# Mutating a minibinder against a GNAT family acetyltransferase

The target is a GNAT family acetyltransferase from Bacteroidota.

Target sequence: MVQTRLGNSSDISGVLELQGQNLYKYLSDEELINGFVTTPFTKDQIEKIIEQKGLFVCLNEQGTVVAYVFAGSWDYFSQWEIFNVMTSRFPNLRFGNVPVTTANSFQYGPICIHKDYRGQGIINRIFEAMRLVFVEKYPISITFINKINAISERAHTQKLGWQIVDEFEYNDKTYIALAFDMTKSVMKKS

Starting binder: MAASFLSKEEQREIYEAIERYAPDDEERAAQLSQMFDWALAGVDDSGDYEFGRPFAERFLRVLRRR

Predicted starting complex, target first:
Amino acid sequence: MVQTRLGNSSDISGVLELQGQNLYKYLSDEELINGFVTTPFTKDQIEKIIEQKGLFVCLNEQGTVVAYVFAGSWDYFSQWEIFNVMTSRFPNLRFGNVPVTTANSFQYGPICIHKDYRGQGIINRIFEAMRLVFVEKYPISITFINKINAISERAHTQKLGWQIVDEFEYNDKTYIALAFDMTKSVMKKS
Amino acid sequence: MAASFLSKEEQREIYEAIERYAPDDEERAAQLSQMFDWALAGVDDSGDYEFGRPFAERFLRVLRRR
């Protein structure tokens, strides 16, 4: 049985450990196809996102961090230029009839899941834990994918209820922005 | 310091290989492809092309062995 919750400073070492286990340069070829991290978050970056309640973790019965997600304000993510490109477009964006702003939306991701815990619905459980904390402040969740990544587009739009809301260029690549209505639960009734 | 490290065709090859690798496991395929998207964005932000291209080539080779 796993537990999902808002992360706190006591989780930092577990998050760093899981991230480190998934760094691409330390993975064998057989391990690489189970998932990887190429741009690790530093301890300071993790501390900062915890301050805004933007870390969510999944723990096994032993209290080991077996998954995490980062979710945060556009001010936090402005340290990576792609997100400044994204928010510069917001004045012209709508999600349905609702304007997208830096005040009513947040950046969702990245996510890491321990290789032995995949296929157990942990992504949905972590997202729901995040949604319950964030929904009153942030009715709109935003993420991005490469436009030609049909796999991730299908998963987001067909299984998770995300909608495409923008298409933008960054460093000679075309990306799409996806939006999710935080008032809708991602958990199916059993 | 200038050129994109992967063409659109090279990117498509990787996404197609992911789909073939995990045709009946949509969650796994979605996670791998999303992790690859984060790698693309990270290389673009850092300009670390010595990392980006060898990593992408390795990832494709491993996917195709399966």
């Amino acid at each position: 049985m796993v537990q999902t919750r808002l992360g706190n400073s006591s989780d930092i070492s577990g998050v760093l450990e899981l991230q480190g286990q998934n760094l691409y340069k330390y993975l064998s070829d057989e391990e690489l196809i189970n998932g990887f991290v190429t741009t690790p978050f530093t301890k300071d970056q993790i501390e900062k996102i915890i301050e805004q309640k933007g870390l969510f973790v999944c723990l096994n019965e032993q209290g080991t961090v077996v998954a995490y997600v980062f979710a945060g304000s556009w001010d936090y993510f402005s340290q990576w230029e792609i997100f400044n490109v994204m928010t510069s477009r917001f004045p012209n964006l709508r999600f349905g009839n609702v304007p997208v702003t830096t005040a009513n939306s947040f950046q969702y991701g990245p996510i890491c899941i321990h290789k032995d815990y995949r296929g157990q619905g942990i992504i949905n459980r972590i997202f729901e834990a995040m949604r319950l904390v964030f929904v009153e402040k942030y009715p709109i969740s935003i993420t991005f994918i490469n436009k030609i990544n049909a796999i991730s587009e299908r998963a987001h739009t067909q299984k998770l209820g995300w909608q495409i809301v923008d298409e933008f260029e960054y460093n000679d690549k075309t990306y799409i922005a996806l939006a999710f209505d935080m008032t809708k639960s991602v958990m199916k009734k059993s | 310091m200038a050129a994109s490290f992967l063409s659109k065709e090279e990117q498509r090859e990787i996404y197609e290989a992911i789909e073939r690798y995990a045709p009946d496991d949509e969650e796994r395929a979605a996670q791998l492809s999303q992790m690859f998207d984060w790698a693309l964005a990270g290389v673009d932000d850092s300009g670390d092309y010595e990392f980006g291209r060898p990593f992408a080539e390795r990832f494709l080779r491993v996917l195709r062995r399966r």

Every structure and binding change here is computed by a model, and none is measured.

## Round 1: A to E at position 29, V to E at position 62

The binder's A29 grazes target I151, and its V62 rests against target D29 and I33. Compared with the starting design, our first template, these mutations are predicted to reduce affinity sharply.

The new E62 sits near target D29, where like charges probably repel. E29 presses on target I151, while binder I18 loses that contact.

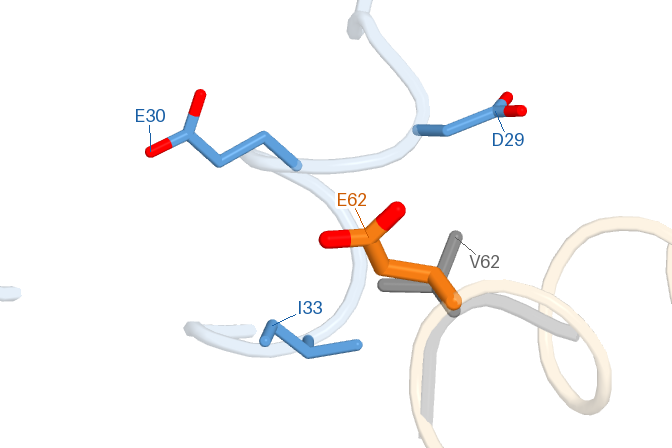
V to E at position 62 beside target D29, E30 and I33, with the old side chain gray, the new one orange and target residues blue. These views use one predicted model apiece and draw its polar contacts as dashes; the text counts only contacts that most of the models share.

## Round 2: A to S at position 3, Q to W at position 34

Binder A3 has no lasting contact, and Q34 only skims target T143, N149, S152 and H156. Predicted binding improves, and this design becomes the template.

S3 stays free, but W34 lies against target Y108, I111, T143 and H156 and hydrogen-bonds to the F144 backbone. The large ring plausibly fills an underused space, though it is not tested alone.

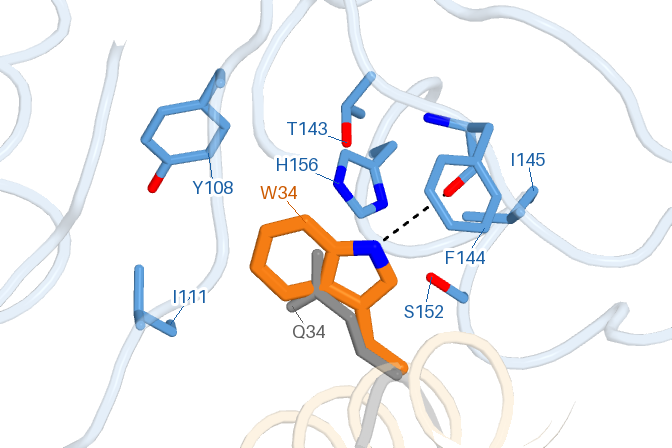
Q to W at position 34, among target Y108, I111, T143, F144 and H156.

## Round 3: A to P at position 2, D to S at position 44

Binder A2 brushes target D172, while D44 hydrogen-bonds to target N171 and forms a salt bridge with K173. With both mutations, the complex is expected to be less stable.

Neither replacement keeps a lasting contact. Losing the charge pair is a likely cost.

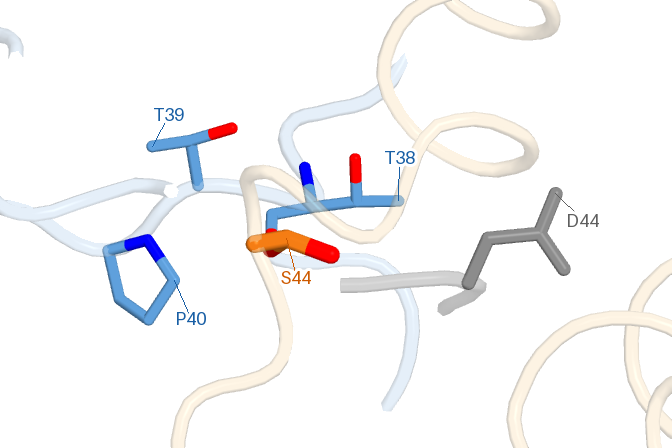
D to S at position 44 near target T38, T39 and P40, with the old binder overlaid on the new pose.

## Round 4: A to L at position 39, G to L at position 42

Binder A39 touches target T38, and G42 hardly reaches T39. The double mutant roughly matches the template in predicted binding and is not carried forward.

L39 adds target Y24, and L42 meets T38, T39 and W80. However, binder F51 and F55 lose target T38, so gains and losses may cancel.

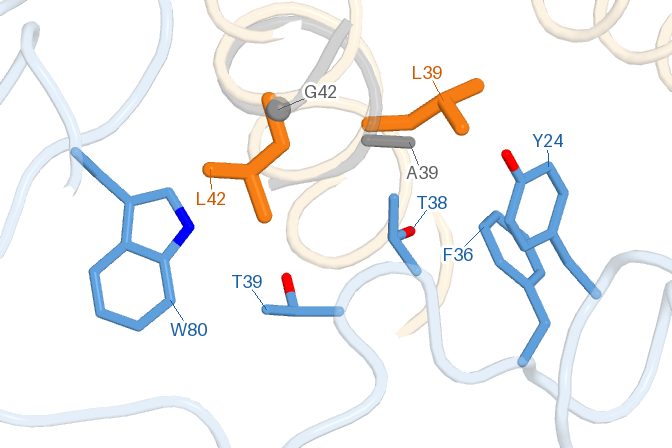
A to L at position 39 and G to L at position 42, with target Y24, T38, T39 and W80.

## Round 5: E to D at position 19, Y to V at position 49

Binder E19 touches target I151 and pairs with R154, while Y49 grazes target N171. If we introduce these mutations, the model predicts looser binding.

D19 keeps I151 but loses the salt bridge, probably because aspartate is shorter. V49 has no lasting partner.

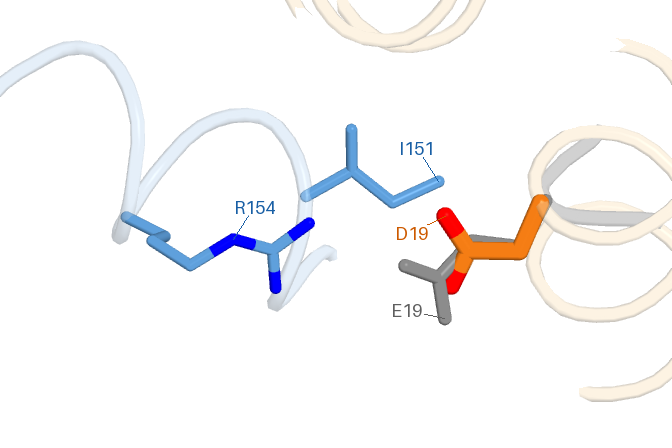
E to D at position 19, beside target I151 and R154.

## Round 6: R to K at position 28, F to Y at position 59

Binder R28 skims target I33 and N34, and F59 nestles against target L32 and F36. Relative to the template, the modelled interaction is weaker.

K28 gains a hydrogen bond to target N34, and Y59 keeps the same neighbors. Its hydroxyl may suit that greasy patch poorly, but the contacts give no clear explanation.

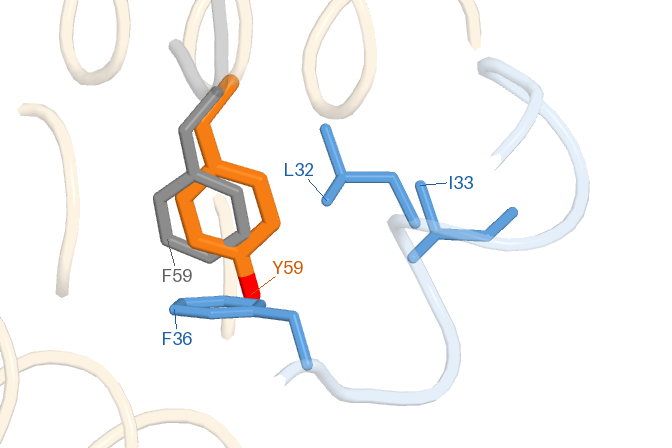
F to Y at position 59, against target L32, I33 and F36.

## Round 7: A to I at position 29, D to Q at position 45

Binder A29 lies just off target I151. D45 touches target W80 and E81 and hydrogen-bonds to Y170 and the E81 backbone. The pair is predicted to reduce affinity.

Q45 loses the bond to Y170. I29 meets target I151, and as in round 1, binder I18 loses I151 and S33 loses its backbone bond to target N149. A larger residue at 29 may displace its neighbors.

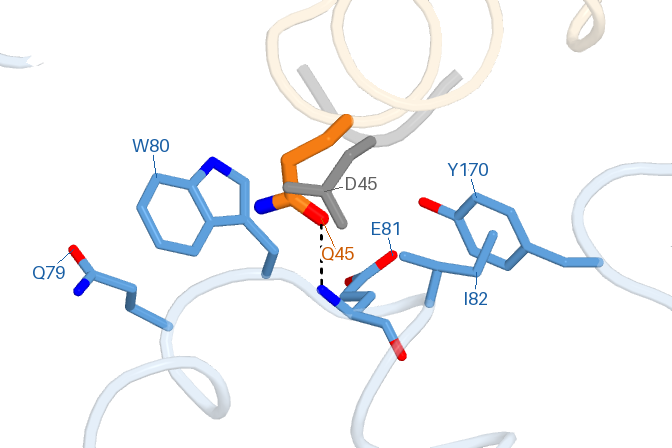
D to Q at position 45, near target W80, E81 and Y170.

## Round 8: S to A at position 33, D to E at position 37

Binder S33 and D37 both hydrogen-bond to target N149, and D37 also bonds to the N146 backbone. Predicted binding deteriorates badly.

A33 loses its bonds to N149. E37 keeps its own hydrogen bonds, but binder Y15 comes away from target N146. This polar network seems to need precise side-chain lengths and hydrogen-bonding groups.

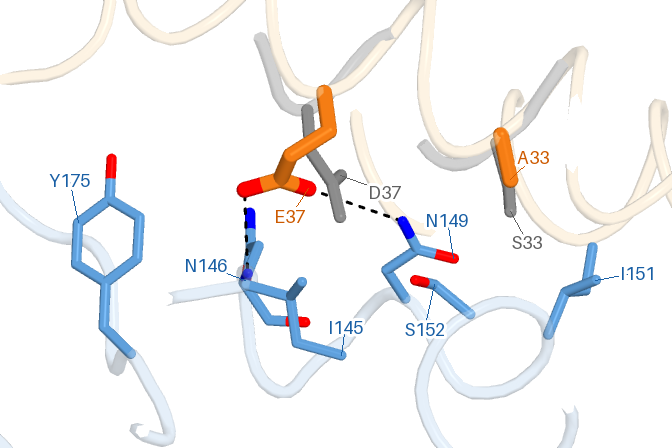
S to A at position 33 and D to E at position 37, with target I145, N146, N149 and I151.

## Round 9: A to L at position 30, D to Q at position 45

Binder A30 makes only glancing contact with target I151 and A155, and D45 sits by target W80, E81 and Y170. The complex is expected to be more stable, making this the new template.

L30 settles against target S152 and A155. Q45 bonds to the target backbone at Q79 and E81, and through its own backbone to Y170. Q45 also appears in the weaker round 7 design, so the partner mutation seems decisive, with leucine perhaps filling a gap.

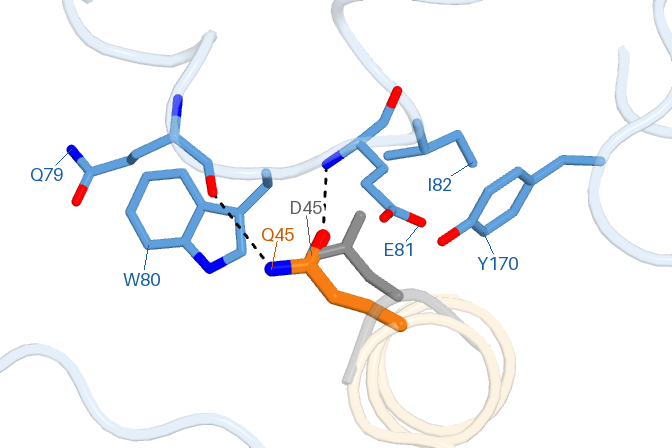
D to Q at position 45, with target Q79, W80, E81 and Y170.

## Round 10: E to V at position 26, E to D at position 27

Binder E26 forms a salt bridge with target K159, while E27 touches target I123 and bonds to the G119 backbone. This pair falls far short of the template in predicted binding.

D27 keeps those contacts and adds the target's G121 backbone, but V26 cannot pair with a lysine. That loss may matter, as may binder S33 slipping from target I151.

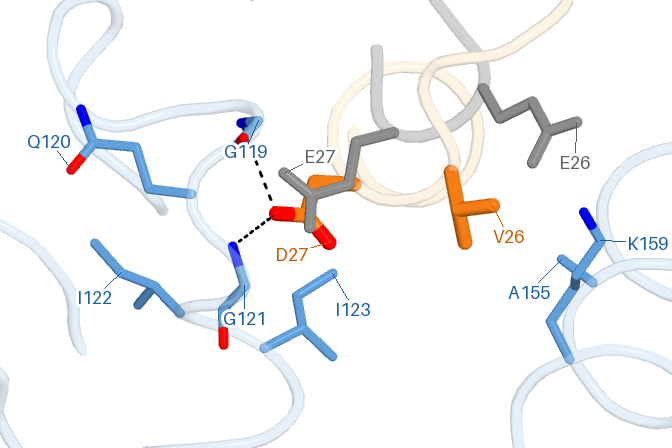
E to V at position 26 and E to D at position 27, near target G119, G121, I123 and K159.

## Round 11: L to V at position 32, D to F at position 37

Binder L32 leans on target I33 and F36, and D37 bonds to target N146 and N149. With these mutations, the model predicts much looser binding.

It finds no reliable arrangement for the complex, so new contacts cannot be read. Phenylalanine's inability to replace aspartate's hydrogen bonds is a plausible cause.

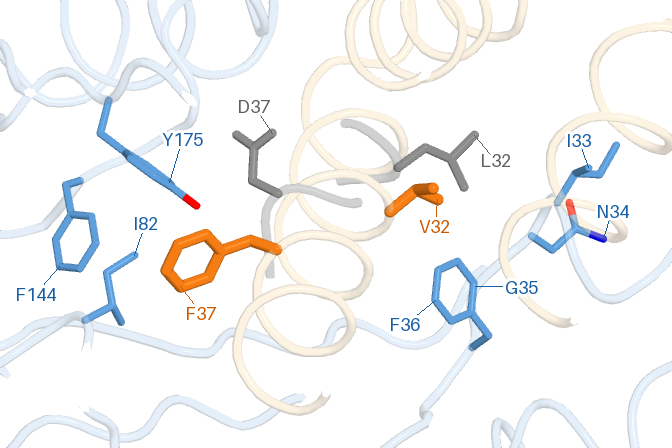
L to V at position 32 and D to F at position 37, with target I33, F36, I82 and F144 in an uncertain pose.

## Round 12: A to F at position 41, F to Y at position 59

Binder A41 touches target I82 and F144, and F59 touches target L32 and F36. The modelled interaction becomes weaker.

F41 additionally reaches target W80 and Y170, yet binder L32 loses target I33 and binder F51 loses T38. The ring may crowd the interface, or Y59, shared with round 6, may be responsible.

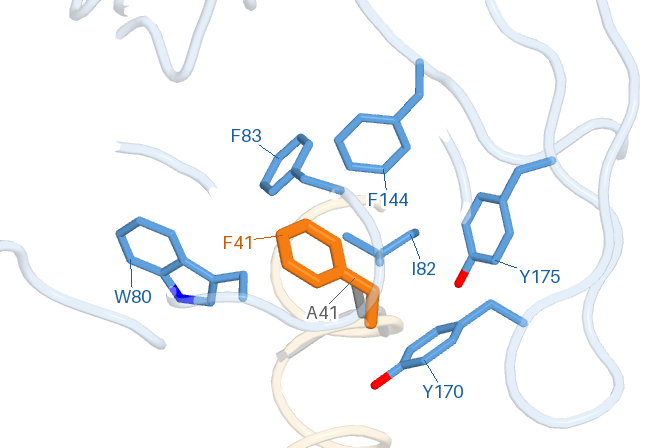
A to F at position 41, among target W80, I82, F144 and Y170.

## Round 13: Y to I at position 15, Y to R at position 21

Binder Y15 hydrogen-bonds to target N146 and covers I148 and N149, while Y21 rests on target I33. These mutations are predicted to cut affinity steeply.

The binder's placement becomes too uncertain to interpret. Removing both aromatic rings, along with the hydroxyl at 15, probably strips away important support.

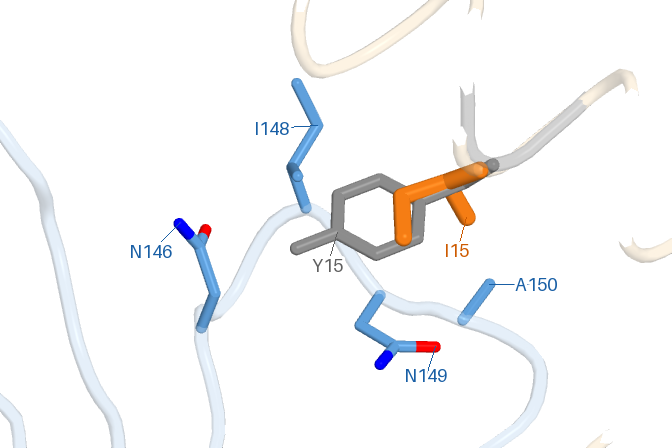
Y to I at position 15, near target N146, I148 and N149 in an uncertain pose.

## Round 14: D to K at position 44, R to K at position 65

Binder D44 forms a salt bridge with target K173, and R65 forms one with target D29. Predicted binding deteriorates greatly.

Both bridges disappear, and K44 makes only a backbone bond to target W80. Together with round 3, this suggests that position 44 needs its negative charge.

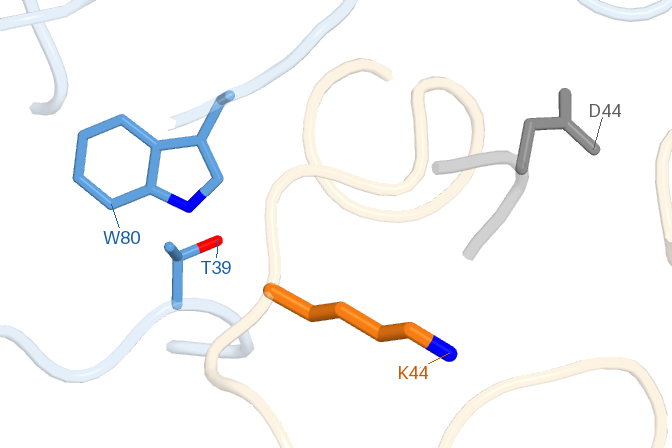
D to K at position 44 near target T39 and W80, with the old binder overlaid on the new pose.

## Round 15: Y to W at position 15, E to K at position 27

Binder Y15 bonds to target N146, and E27 to the target's G119 backbone. The mutated complex is expected to be far less stable.

No trustworthy pose emerges. Tryptophan, like isoleucine, lacks tyrosine's hydroxyl, though the charge reversal at 27 could be just as costly.

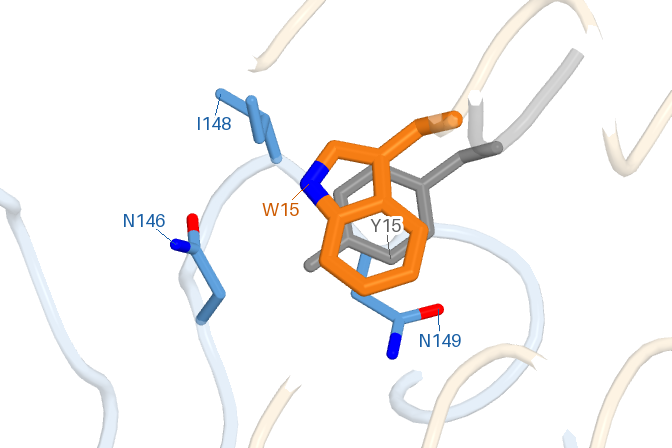
Y to W at position 15, near target N146, I148 and N149 in an uncertain pose.

## Round 16: L to P at position 30, Q to E at position 45

Binder L30 touches target S152 and A155, and Q45 bonds to the target's Q79 and E81 backbone. In predicted binding, this pair trails the template.

P30 trades S152 for target I151, and E45 loses the Q79 bond. Proline may strain the helix, and an acid may be unwelcome beside target E81.

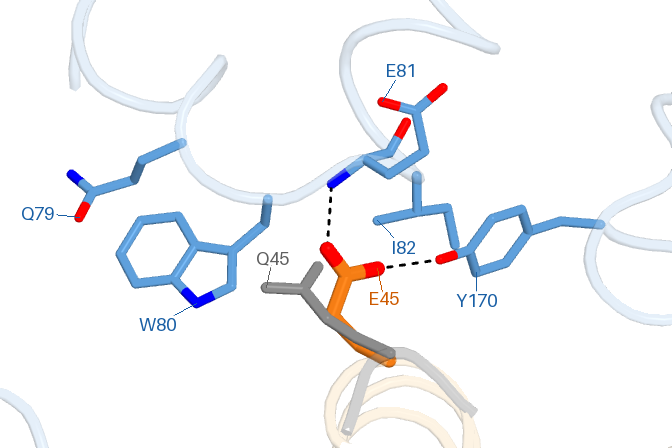
Q to E at position 45, beside target Q79, W80, E81 and Y170.

## Round 17: F to N at position 5, L to R at position 63

Binder F5 brushes target K173, and L63 brushes target I33. If we introduce both mutations, we should expect looser binding.

R63 gains bonds to the target's D29 and E30 backbone. N5 holds nothing, and binder Q11 and D44 lose contacts at target K173 and N171, respectively. F5 may help brace that region.

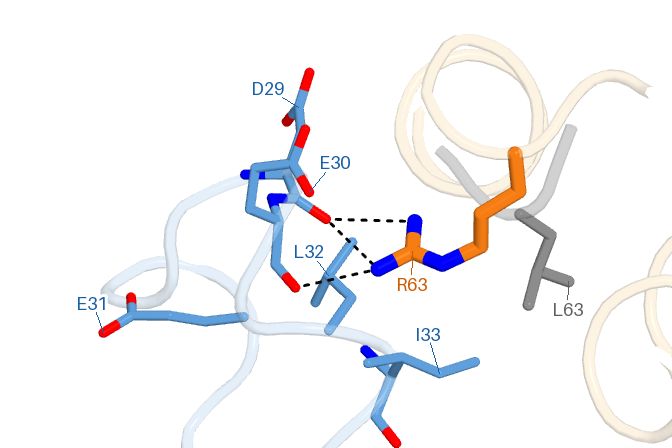
L to R at position 63, with target D29, E30 and I33.

## Round 18: M to R at position 35, P to E at position 54

Binder M35 lies against target G35, F36 and C112, while P54 has no lasting contact. The modelled interaction is stronger, and both mutations are kept.

R35 touches target F36 and P110 and bonds to the I111 backbone, likely combining a greasy stem with a polar tip. E54 hydrogen-bonds to target Y24 and may also suit the helix better than proline. Either mutation could supply the gain.

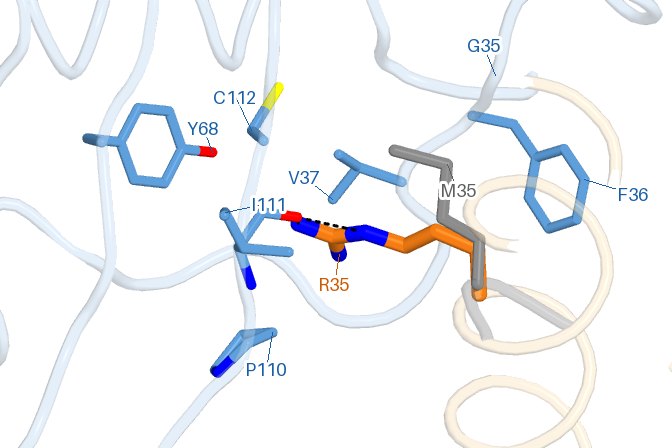
M to R at position 35, with target F36, P110, I111 and C112.

## What this target wants

The round 18 design is the best overall and is predicted to bind far better than the start. It carries S3, L30, W34, R35, Q45 and E54.

Final binder: MASSFLSKEEQREIYEAIERYAPDDEERALQLSWRFDWALAGVDQSGDYEFGREFAERFLRVLRRR

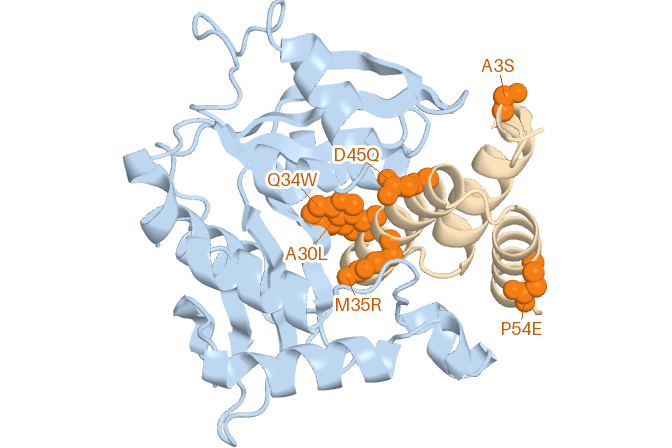
The final complex, with the target pale blue, the binder pale orange and the side chains that differ from the start as orange spheres.

Because mutations come in pairs, preferences at single positions are inferences. The predictions favor keeping binder Y15, S33 and D37 as a hydrogen-bonding network around target N146 and N149. They also favor the acids E19, E26 and D44 opposite target R154, K159 and K173.

Around these anchors, they favor a large aromatic at binder position 34 against target I111 and H156, and leucine at 30 against S152 and A155. Binder R35, Q45 and E54 supply further hydrogen bonds, while binder L32, W38, F55 and F59 provide nonpolar contact with target residues such as F36 and F144.

The predictions argue against enlarging binder A29, placing an acid at 62 near target D29, putting a hydroxyl on binder F59, or shortening or neutralizing the salt-bridging acids. Added contacts alone do not ensure better predicted binding, especially when existing ones slip away.